The binder covered a largely helical surface of a bacterial anti-sigma regulatory factor, a Ser/Thr protein kinase. Three binder strands lay across a patch of leucine, isoleucine and phenylalanine side chains, bordered by charged and polar residues and a short target loop.

Target sequence: MSLENFSHSEKKDFLVSSASLKDVRAFSRDVFEKFKIDEDLREELVLAIAEAAQNIVKHAYKDMPDTQDKMVVRISCNDDVLEISFFDKGKPVEKSKVKHRAIDDIKPGGLGTFFIQQIMDSINFEPGKEPWINNLVLTKKLKN

Starting binder, a 63-residue miniprotein: MELAKVMLLKDKETGNYYLIVFYFEGDELESKLFEIKKGEKHPRLSDLPPEIREKLREWLRNR

Computed backbone of the complex, before any changes:
Amino acid sequence: MSLENFSHSEKKDFLVSSASLKDVRAFSRDVFEKFKIDEDLREELVLAIAEAAQNIVKHAYKDMPDTQDKMVVRISCNDDVLEISFFDKGKPVEKSKVKHRAIDDIKPGGLGTFFIQQIMDSINFEPGKEPWINNLVLTKKLKN
Amino acid sequence: MELAKVMLLKDKETGNYYLIVFYFEGDELESKLFEIKKGEKHPRLSDLPPEIREKLREWLRNR
């Protein structure tokens, strides 16, 4: 059986809280190990996921620090394309530009987004489908 | 605390370098940006926790 032709998908719910972030990392690492992602890339992907989840906690839920909401992290791989989706019910995210390439555009508050852009091939902020408000989709082509 | 990632980037227009340091403080990922001007050998790292500074110096020595 060829693993390259086999679809993999895992997802898990997490309380929207900083206290959940280490669990998000552990889940992601376990999934990437299961998907046989290269060890060096695996750790970068885990960091990108950690930053994305932290953005949800700190920005989408900025005015809701005591929320009991959960976010979903879904990691899937089809035909060598890794897709990481985040779903939350926080404040709607503007659909605007996540295409900063120049180092002089980096602000202290934007270093995490810059890092994600260096690791991923695409970052798309989409409106969530009911019951979700936001859907962040990160993609990475694993070969080449 | 744990050092997570170090990035060293060059600004093609100025020749300056940027050092971006990511580290975990408890459950949260923190980041700091340091500018290294052309000709300057080492940035000032005073904005980093001492534990992270020591690990960063080790990383820099091993490049």
């Amino acid at each position: 059986m060829s693993l390259e032709n086999f679809s993999h998908s895992e997802k898990k719910d997490f309380l929207v809280s900083s206290a959940s972030l280490k669990d998000v990392r552990a889940f992601s690492r376990d999934v990437f190990e299961k998907f046989k992602i290269d060890e060096d890339l695996r750790e970068e992907l885990v960091l990108a996921i950690a930053e994305a989840a932290q953005n949800i906690v700190k920005h989408a839920y900025k005015d809701m620090p005591d929320t009991q909401d959960k976010m979903v992290v879904r990691i899937s791989c089809n035909d060598d394309v890794l897709e990481i989706s985040f779903f939350d019910k926080g404040k709607p995210v503007e659909k605007s530009k996540v295409k900063h390439r120049a180092i002089d555009d980096i602000k202290p508050g934007g270093l995490g987004t810059f890092f994600i852009q260096q690791i991923m091939d695409s970052i798309n902020f989409e409106p969530g489908k009911e019951p979700w408000i936001n859907n962040l989709v990160l993609t990475k082509k694993l070969k080449n | 605390m744990e050092l997570a990632k170090v990035m060293l980037l060059k600004d093609k227009e100025t020749g300056n370098y940027y050092l971006i340091v990511f580290y975990f403080e408890g459950d949260e990922l923190e980041s700091k940006l340091f500018e290294i001007k052309k000709g300057e050998k080492h940035p000032r790292l005073s904005d980093l926790p001492p534990e992270i500074r020591e690990k960063l110096r080790e990383w820099l020595r091993n490049r």

Every structure and every verdict on binding here came from prediction, not measurement. Each mutant was made from and compared with the working design, meaning the best binder up to that point.

## Mutant 1: position 29

Lysine was put in place of the binder's Leu29, a third-strand residue that made a backbone hydrogen bond to target Gln54. The change was expected to reduce affinity sharply and was dropped. No reliable bound arrangement emerged. A long, charged side chain may have been a poor match for a site near the target's nonpolar Leu47.

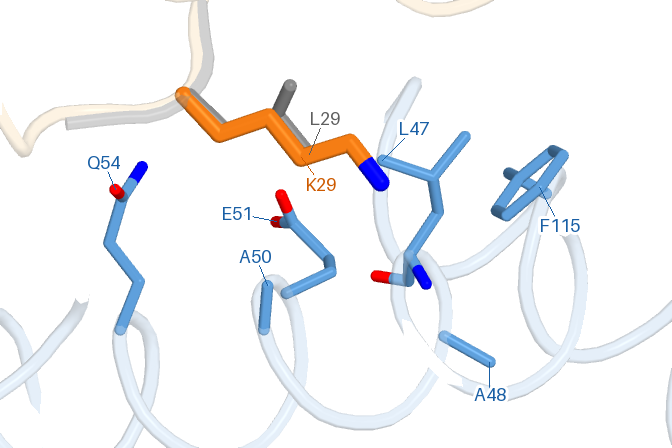
Lysine (orange) in place of Leu29 (gray), laid onto the earlier design's pose, with target residues including Leu47, Glu51 and Gln54 in blue. In every panel, a dashed line is a polar contact in that particular model; the discussion ignores those that don't recur across predictions.

## Mutant 2: position 28

This mutant had asparagine in place of Glu28, which hydrogen-bonded to target Ser18 and formed a salt bridge with target Lys58. Expected affinity stayed about the same, and glutamate was kept. Asn28 held the hydrogen bond but not the salt bridge, suggesting that the charge pair was dispensable.

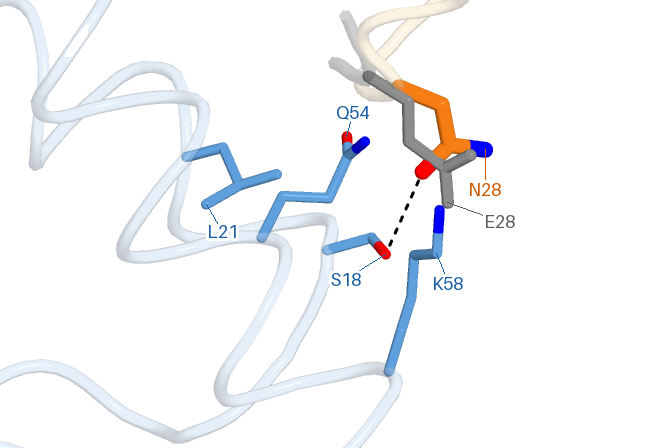
Asparagine in place of Glu28, with target Ser18, Gln54 and Lys58.

## Mutant 3: positions 9 and 22

Glutamine in place of Leu9 came with arginine in place of Phe22. The leucine had rested on target Ile103 and Phe114, the phenylalanine on target Leu111 and Phe115. Together the changes were expected to reduce affinity, so neither was retained. The modelled complex was too uncertain to read. Polar groups were probably costly to bury on this hydrophobic patch, though the blame could not be divided between them.

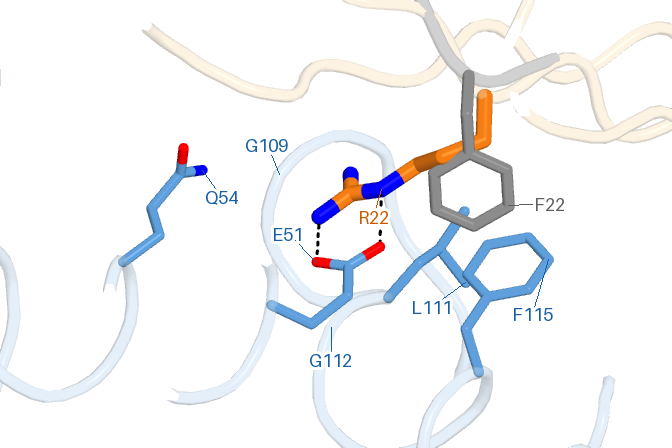
Arginine in place of Phe22, with target Glu51, Leu111 and Phe115.

## Mutant 4: position 20

On the second strand, tryptophan went in place of Ile20, which lay against target Leu111 and Phe114. Reduced affinity was expected, and isoleucine stayed. The binder could not be positioned with confidence. Tryptophan is also hydrophobic, so the likelier difficulty was fitting its broad rings between strand and target.

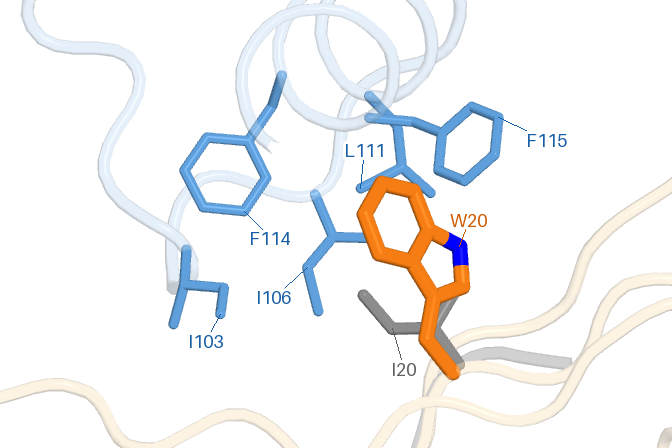
Tryptophan in place of Ile20, with target Ile106, Leu111 and Phe114.

## Mutant 5: position 24

Glutamate was tried in place of Phe24, whose ring touched target Arg25 and Leu47. This was expected to reduce affinity greatly and was set aside. No trustworthy contacts were available. Although glutamate can pair with arginine, bringing a charge up to the target's leucine plausibly cost more than such a pair could return.

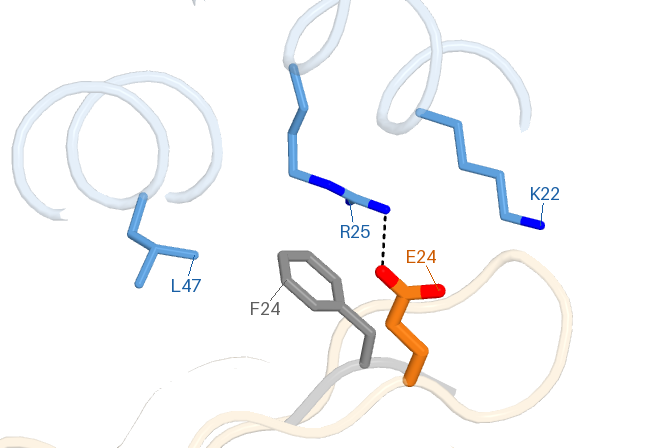
Glutamate in place of Phe24, with target Lys22, Arg25 and Leu47.

## Mutant 6: positions 28 and 29

Glutamine stood in place of Glu28, the partner of target Ser18 and Lys58, and arginine in place of Leu29, which had a backbone bond to target Gln54. The pair was expected to reduce affinity and went no further.

Gln28 hydrogen-bonded to Lys58 but left Ser18. Arg29 kept the backbone bond, touched target Leu47 and formed a salt bridge with target Glu51. The contacts did not explain the loss, though stripping water from a charged group at position 29 may have outweighed the new bridge.

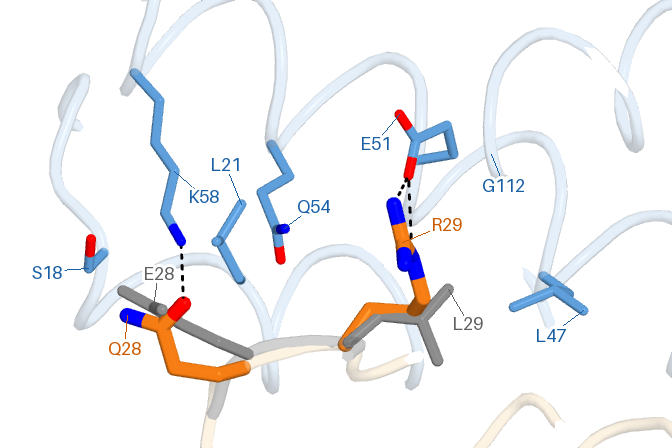
Glutamine in place of Glu28 and arginine in place of Leu29, with target Leu47, Glu51, Gln54 and Lys58.

## Mutant 7: position 22

Isoleucine was set in place of Phe22, which contacted target Leu111 and Phe115. Little effect on affinity was expected, and the working design stood. Ile22 reached only Phe115, while the binder's Leu29 settled against target Ala50 and Glu51. A smaller hydrophobic side chain apparently sufficed here.

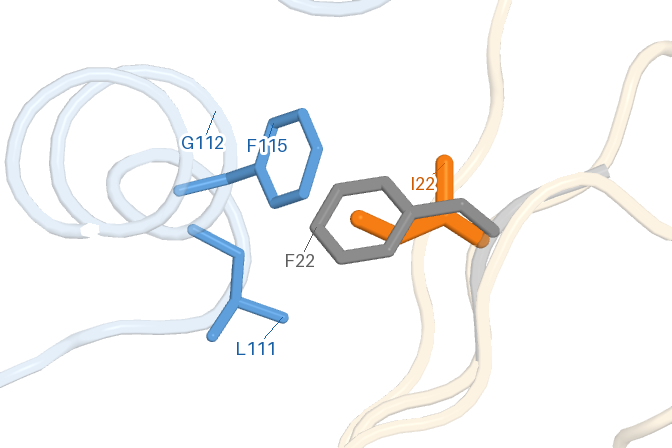
Isoleucine in place of Phe22, with target Leu111, Gly112 and Phe115.

## Mutant 8: position 4

The first strand received phenylalanine in place of Ala4, which sat against target Leu47. A large reduction in affinity was expected, so alanine remained. The prediction gave no dependable placement of the binder. A space suited to a methyl group probably could not hold an aromatic ring.

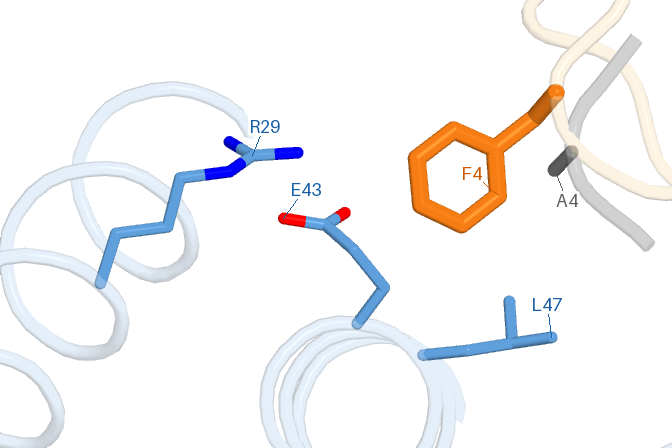
Phenylalanine in place of Ala4, with target Arg29, Glu43 and Leu47.

## Mutant 9: positions 11 and 24

This mutant combined serine in place of Asp11, which touched target Ile103, with isoleucine in place of Phe24, which touched target Arg25 and Leu47. It was expected to enhance affinity and became the working design.

Ser11 and the binder's Tyr18 both gained hydrogen bonds to target Asp104, although binder Glu13 also came near that like charge. Ile24 touched only Arg25, and binder Lys5 and Phe22 lost contact with target Phe115 and Leu111, respectively. Exchanging a negative charge for a hydroxyl beside Asp104 was a plausible benefit, but this mutant alone could not separate the two changes.

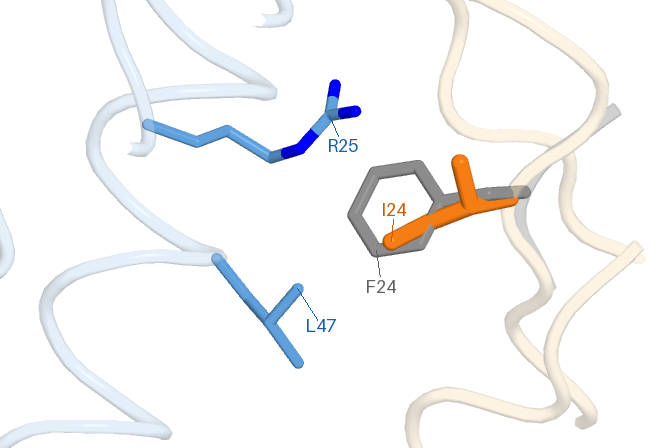
Isoleucine in place of Phe24, with target Arg25 and Leu47.

## Mutant 10: position 10

Proline was introduced in place of Lys10, a first-strand residue with no consistent target contact. Enhanced affinity was expected, and the proline was carried forward.

Pro10 only grazed target Ile103. Nearby, however, binder Lys12 gained a backbone hydrogen bond to target Asp104 and binder Glu13 leaned against the same residue, while binder Lys5 regained target Phe115. Proline restricts backbone rotation, so it may have held the following loop in a shape that met Asp104.

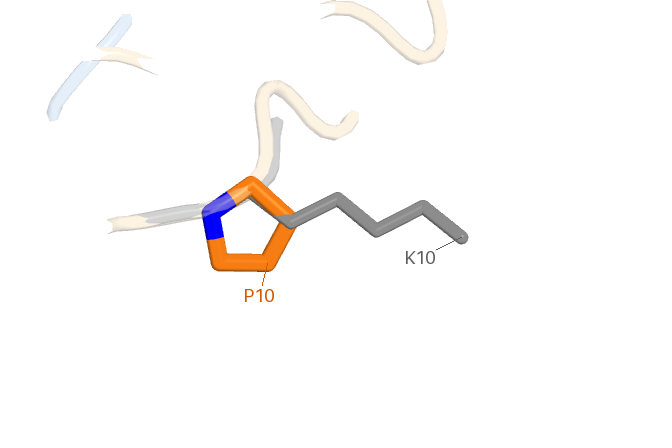
Proline in place of Lys10, with no target residue near enough to draw.

## Mutant 11: position 28

Aspartate went in place of Glu28, shortening the side chain that met target Ser18 and Lys58. Affinity was expected to be essentially unchanged, and the change was not adopted. Asp28 preserved both hydrogen bond and salt bridge, though binder Asp27 lost its backbone bond to target Arg25. This polar edge seemed tolerant of either length.

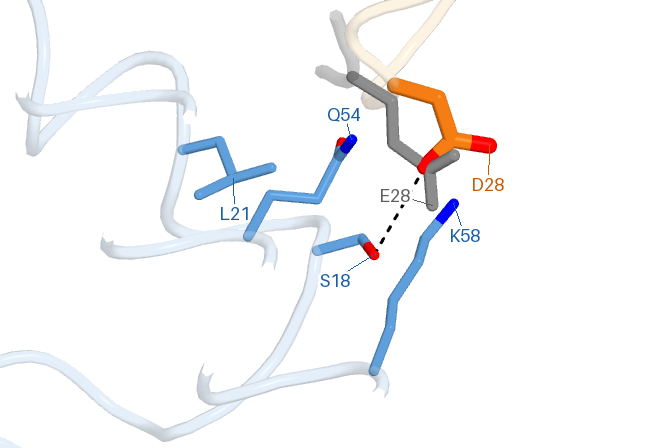
Aspartate in place of Glu28, with target Ser18, Gln54 and Lys58.

## Mutant 12: positions 9 and 12

Methionine in place of Leu9 accompanied asparagine in place of Lys12. Leu9 had touched target Ile103 and Phe114, and Lys12 had a backbone bond to target Asp104. The pair was expected neither to enhance nor to reduce affinity appreciably, and was left behind. These contacts all survived, presumably because methionine is similarly hydrophobic and a backbone bond asks little of the side chain.

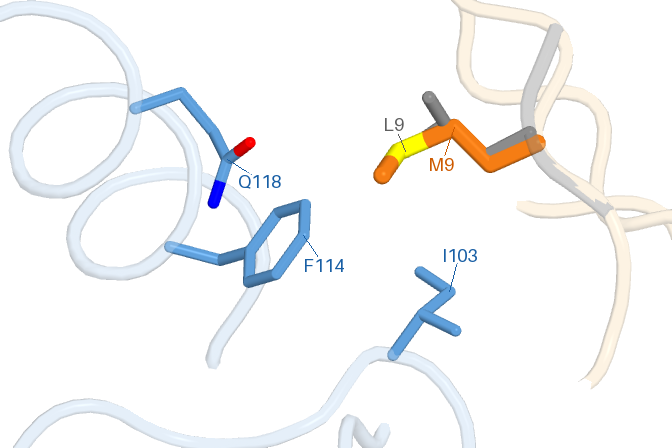
Methionine in place of Leu9, with target Ile103, Phe114 and Gln118.

## Mutant 13: position 44

Aspartate in place of the binder's Arg44 reversed the charge of a loop residue that made no lasting contact with the target. Expected affinity hardly moved, so arginine stayed. Asp44 likewise found no steady partner, which probably explained the tolerance. Added packing elsewhere, on target Ile106 and Lys107, brought no evident benefit.

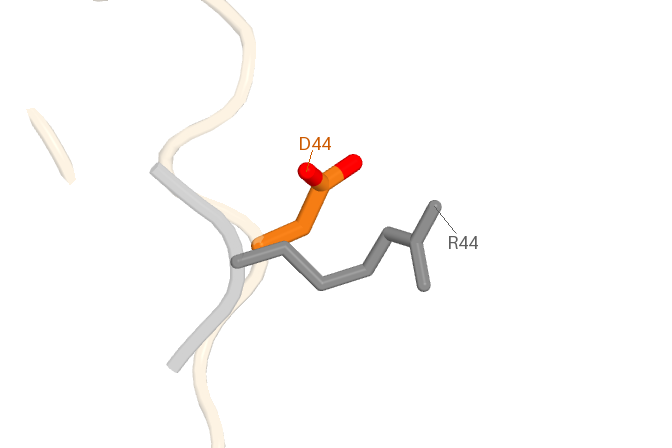
Aspartate in place of Arg44, with no target residue within drawing range.

## Mutant 14: position 29

Phenylalanine was put in place of Leu29, which by now lay against target Glu51 as well as bonding to target Gln54. The change was expected to reduce affinity severely and was discarded. Phe29 kept those contacts and reached target Leu47 and Phe115, but binder Phe22 lost target Leu111. The ring may have crowded its neighbours, making the fit poorer despite its wider reach.

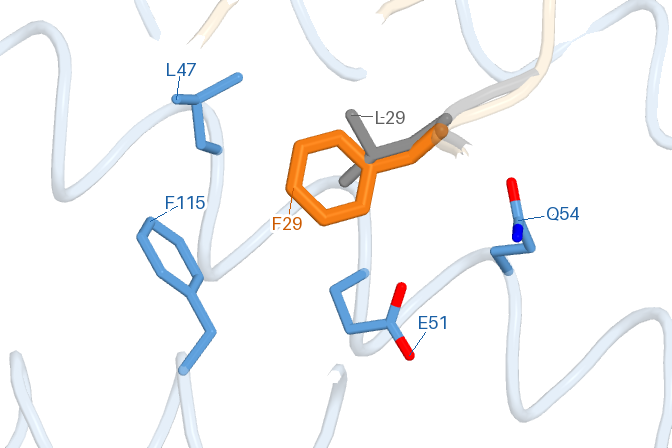
Phenylalanine in place of Leu29, with target Leu47, Glu51, Gln54 and Phe115.

## Mutant 15: positions 27 and 29

Leucine in place of Asp27 was paired with proline in place of Leu29. Asp27 had touched target Ser18 and Ala19 and Leu29 target Glu51, with backbone bonds to target Arg25 and Gln54, respectively. The combination was expected to reduce affinity, and the working design was unaltered.

Both backbone bonds persisted. Leu27 met target Ala19 and Lys22, and Pro29 met target Ala50, Glu51 and Gln54. These contacts offered no clear cause. Proline may have strained the strand, or leucine may have suited the polar edge poorly.

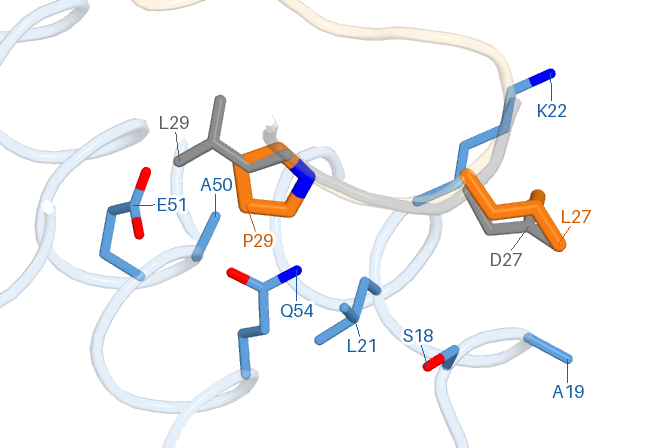
Leucine in place of Asp27 and proline in place of Leu29, with target Ala19, Lys22, Glu51 and Gln54.

## Mutant 16: position 29

Valine was tried in place of Leu29, again at the contact with target Glu51 and Gln54. This was expected to enhance affinity, and it entered the working design.

Val29 kept both contacts and added target Leu47. Binder Tyr18 and Ile20 reached target Ile106, and binder Phe22 reached Glu51. Compact, nonpolar and well suited to strands, valine probably let the sheet seat more closely. That reading also fitted the losses with longer lysine and arginine, bulky phenylalanine and strand-distorting proline.

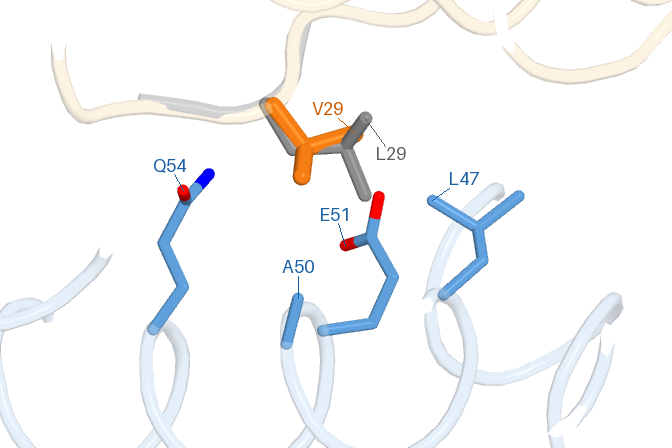
Valine in place of Leu29, with target Leu47, Ala50, Glu51 and Gln54.

## Mutant 17: position 24

Phenylalanine in place of Ile24, which touched target Arg25, restored the starting residue. No appreciable shift in affinity was expected, and isoleucine was kept. Phe24 recovered target Leu47, while binder Tyr18 and Ile20 lost target Ile106. Either hydrophobic residue seemed adequate, which pointed to Ser11 as the likelier source of the gain in mutant 9, although the surrounding sequence had since changed.

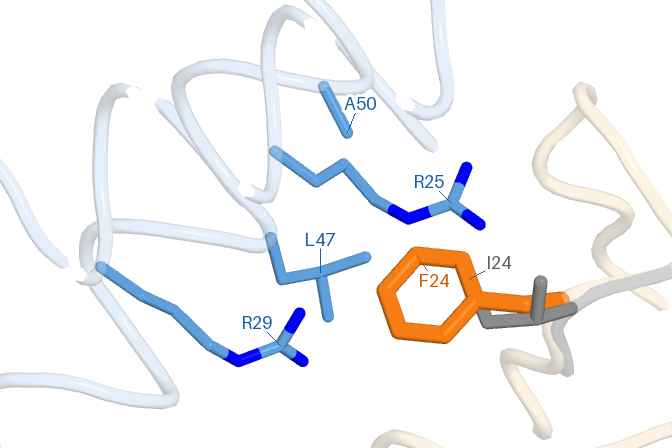
Phenylalanine in place of Ile24, with target Arg25 and Leu47.

## Mutant 18: position 33

Serine went in place of Leu33, which spanned target Ile106, Lys107, Pro108 and Leu111. Affinity was expected to remain much the same, and leucine stayed. Ser33 touched only Leu111, suggesting that packing against the target loop from this position contributed little.

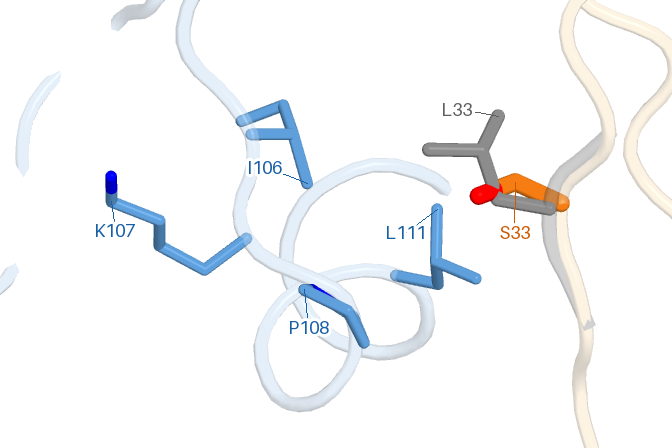
Serine in place of Leu33, with target Ile106, Lys107, Pro108 and Leu111.

## The resulting design

The best design overall was mutant 16, carrying Pro10, Ser11, Ile24 and Val29. Together these changes were expected to enhance affinity greatly over the starting binder, and the interface was predicted with confidence.

Final sequence: MELAKVMLLPSKETGNYYLIVFYIEGDEVESKLFEIKKGEKHPRLSDLPPEIREKLREWLRNR

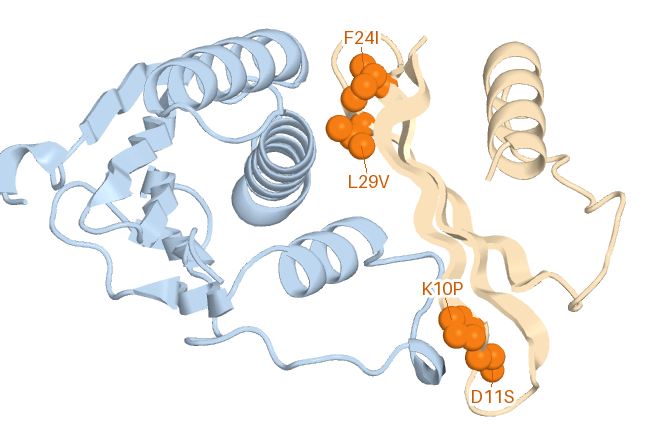
The whole final complex, with the target pale blue, the binder pale orange and the side chains that differ from the start as orange spheres.

## What the target wanted

The predictions favored a hydrophobic centre of moderate size, with binder positions 9, 20 and 22 covering target Ile103, Leu111, Phe114 and Phe115. Leucine or methionine served at 9, isoleucine at 20, and phenylalanine or isoleucine at 22. Around target Leu47 and Arg25, they favored a small alanine at 4, a compact valine at 29 and a nonpolar residue at 24.

Beside target Asp104, the preferred arrangement was proline at 10 followed by a neutral hydrogen-bonding serine at 11. Positions 28, 33 and 44 tolerated the polar replacements tried singly there.

The changes to avoid, for predicted affinity, were large aromatic side chains at 4, 20 and 29, and charges like glutamate at 24 or lysine at 29. Paired changes also cautioned, less directly, against polar residues at 9 and 22 and against leucine at 27 with proline at 29.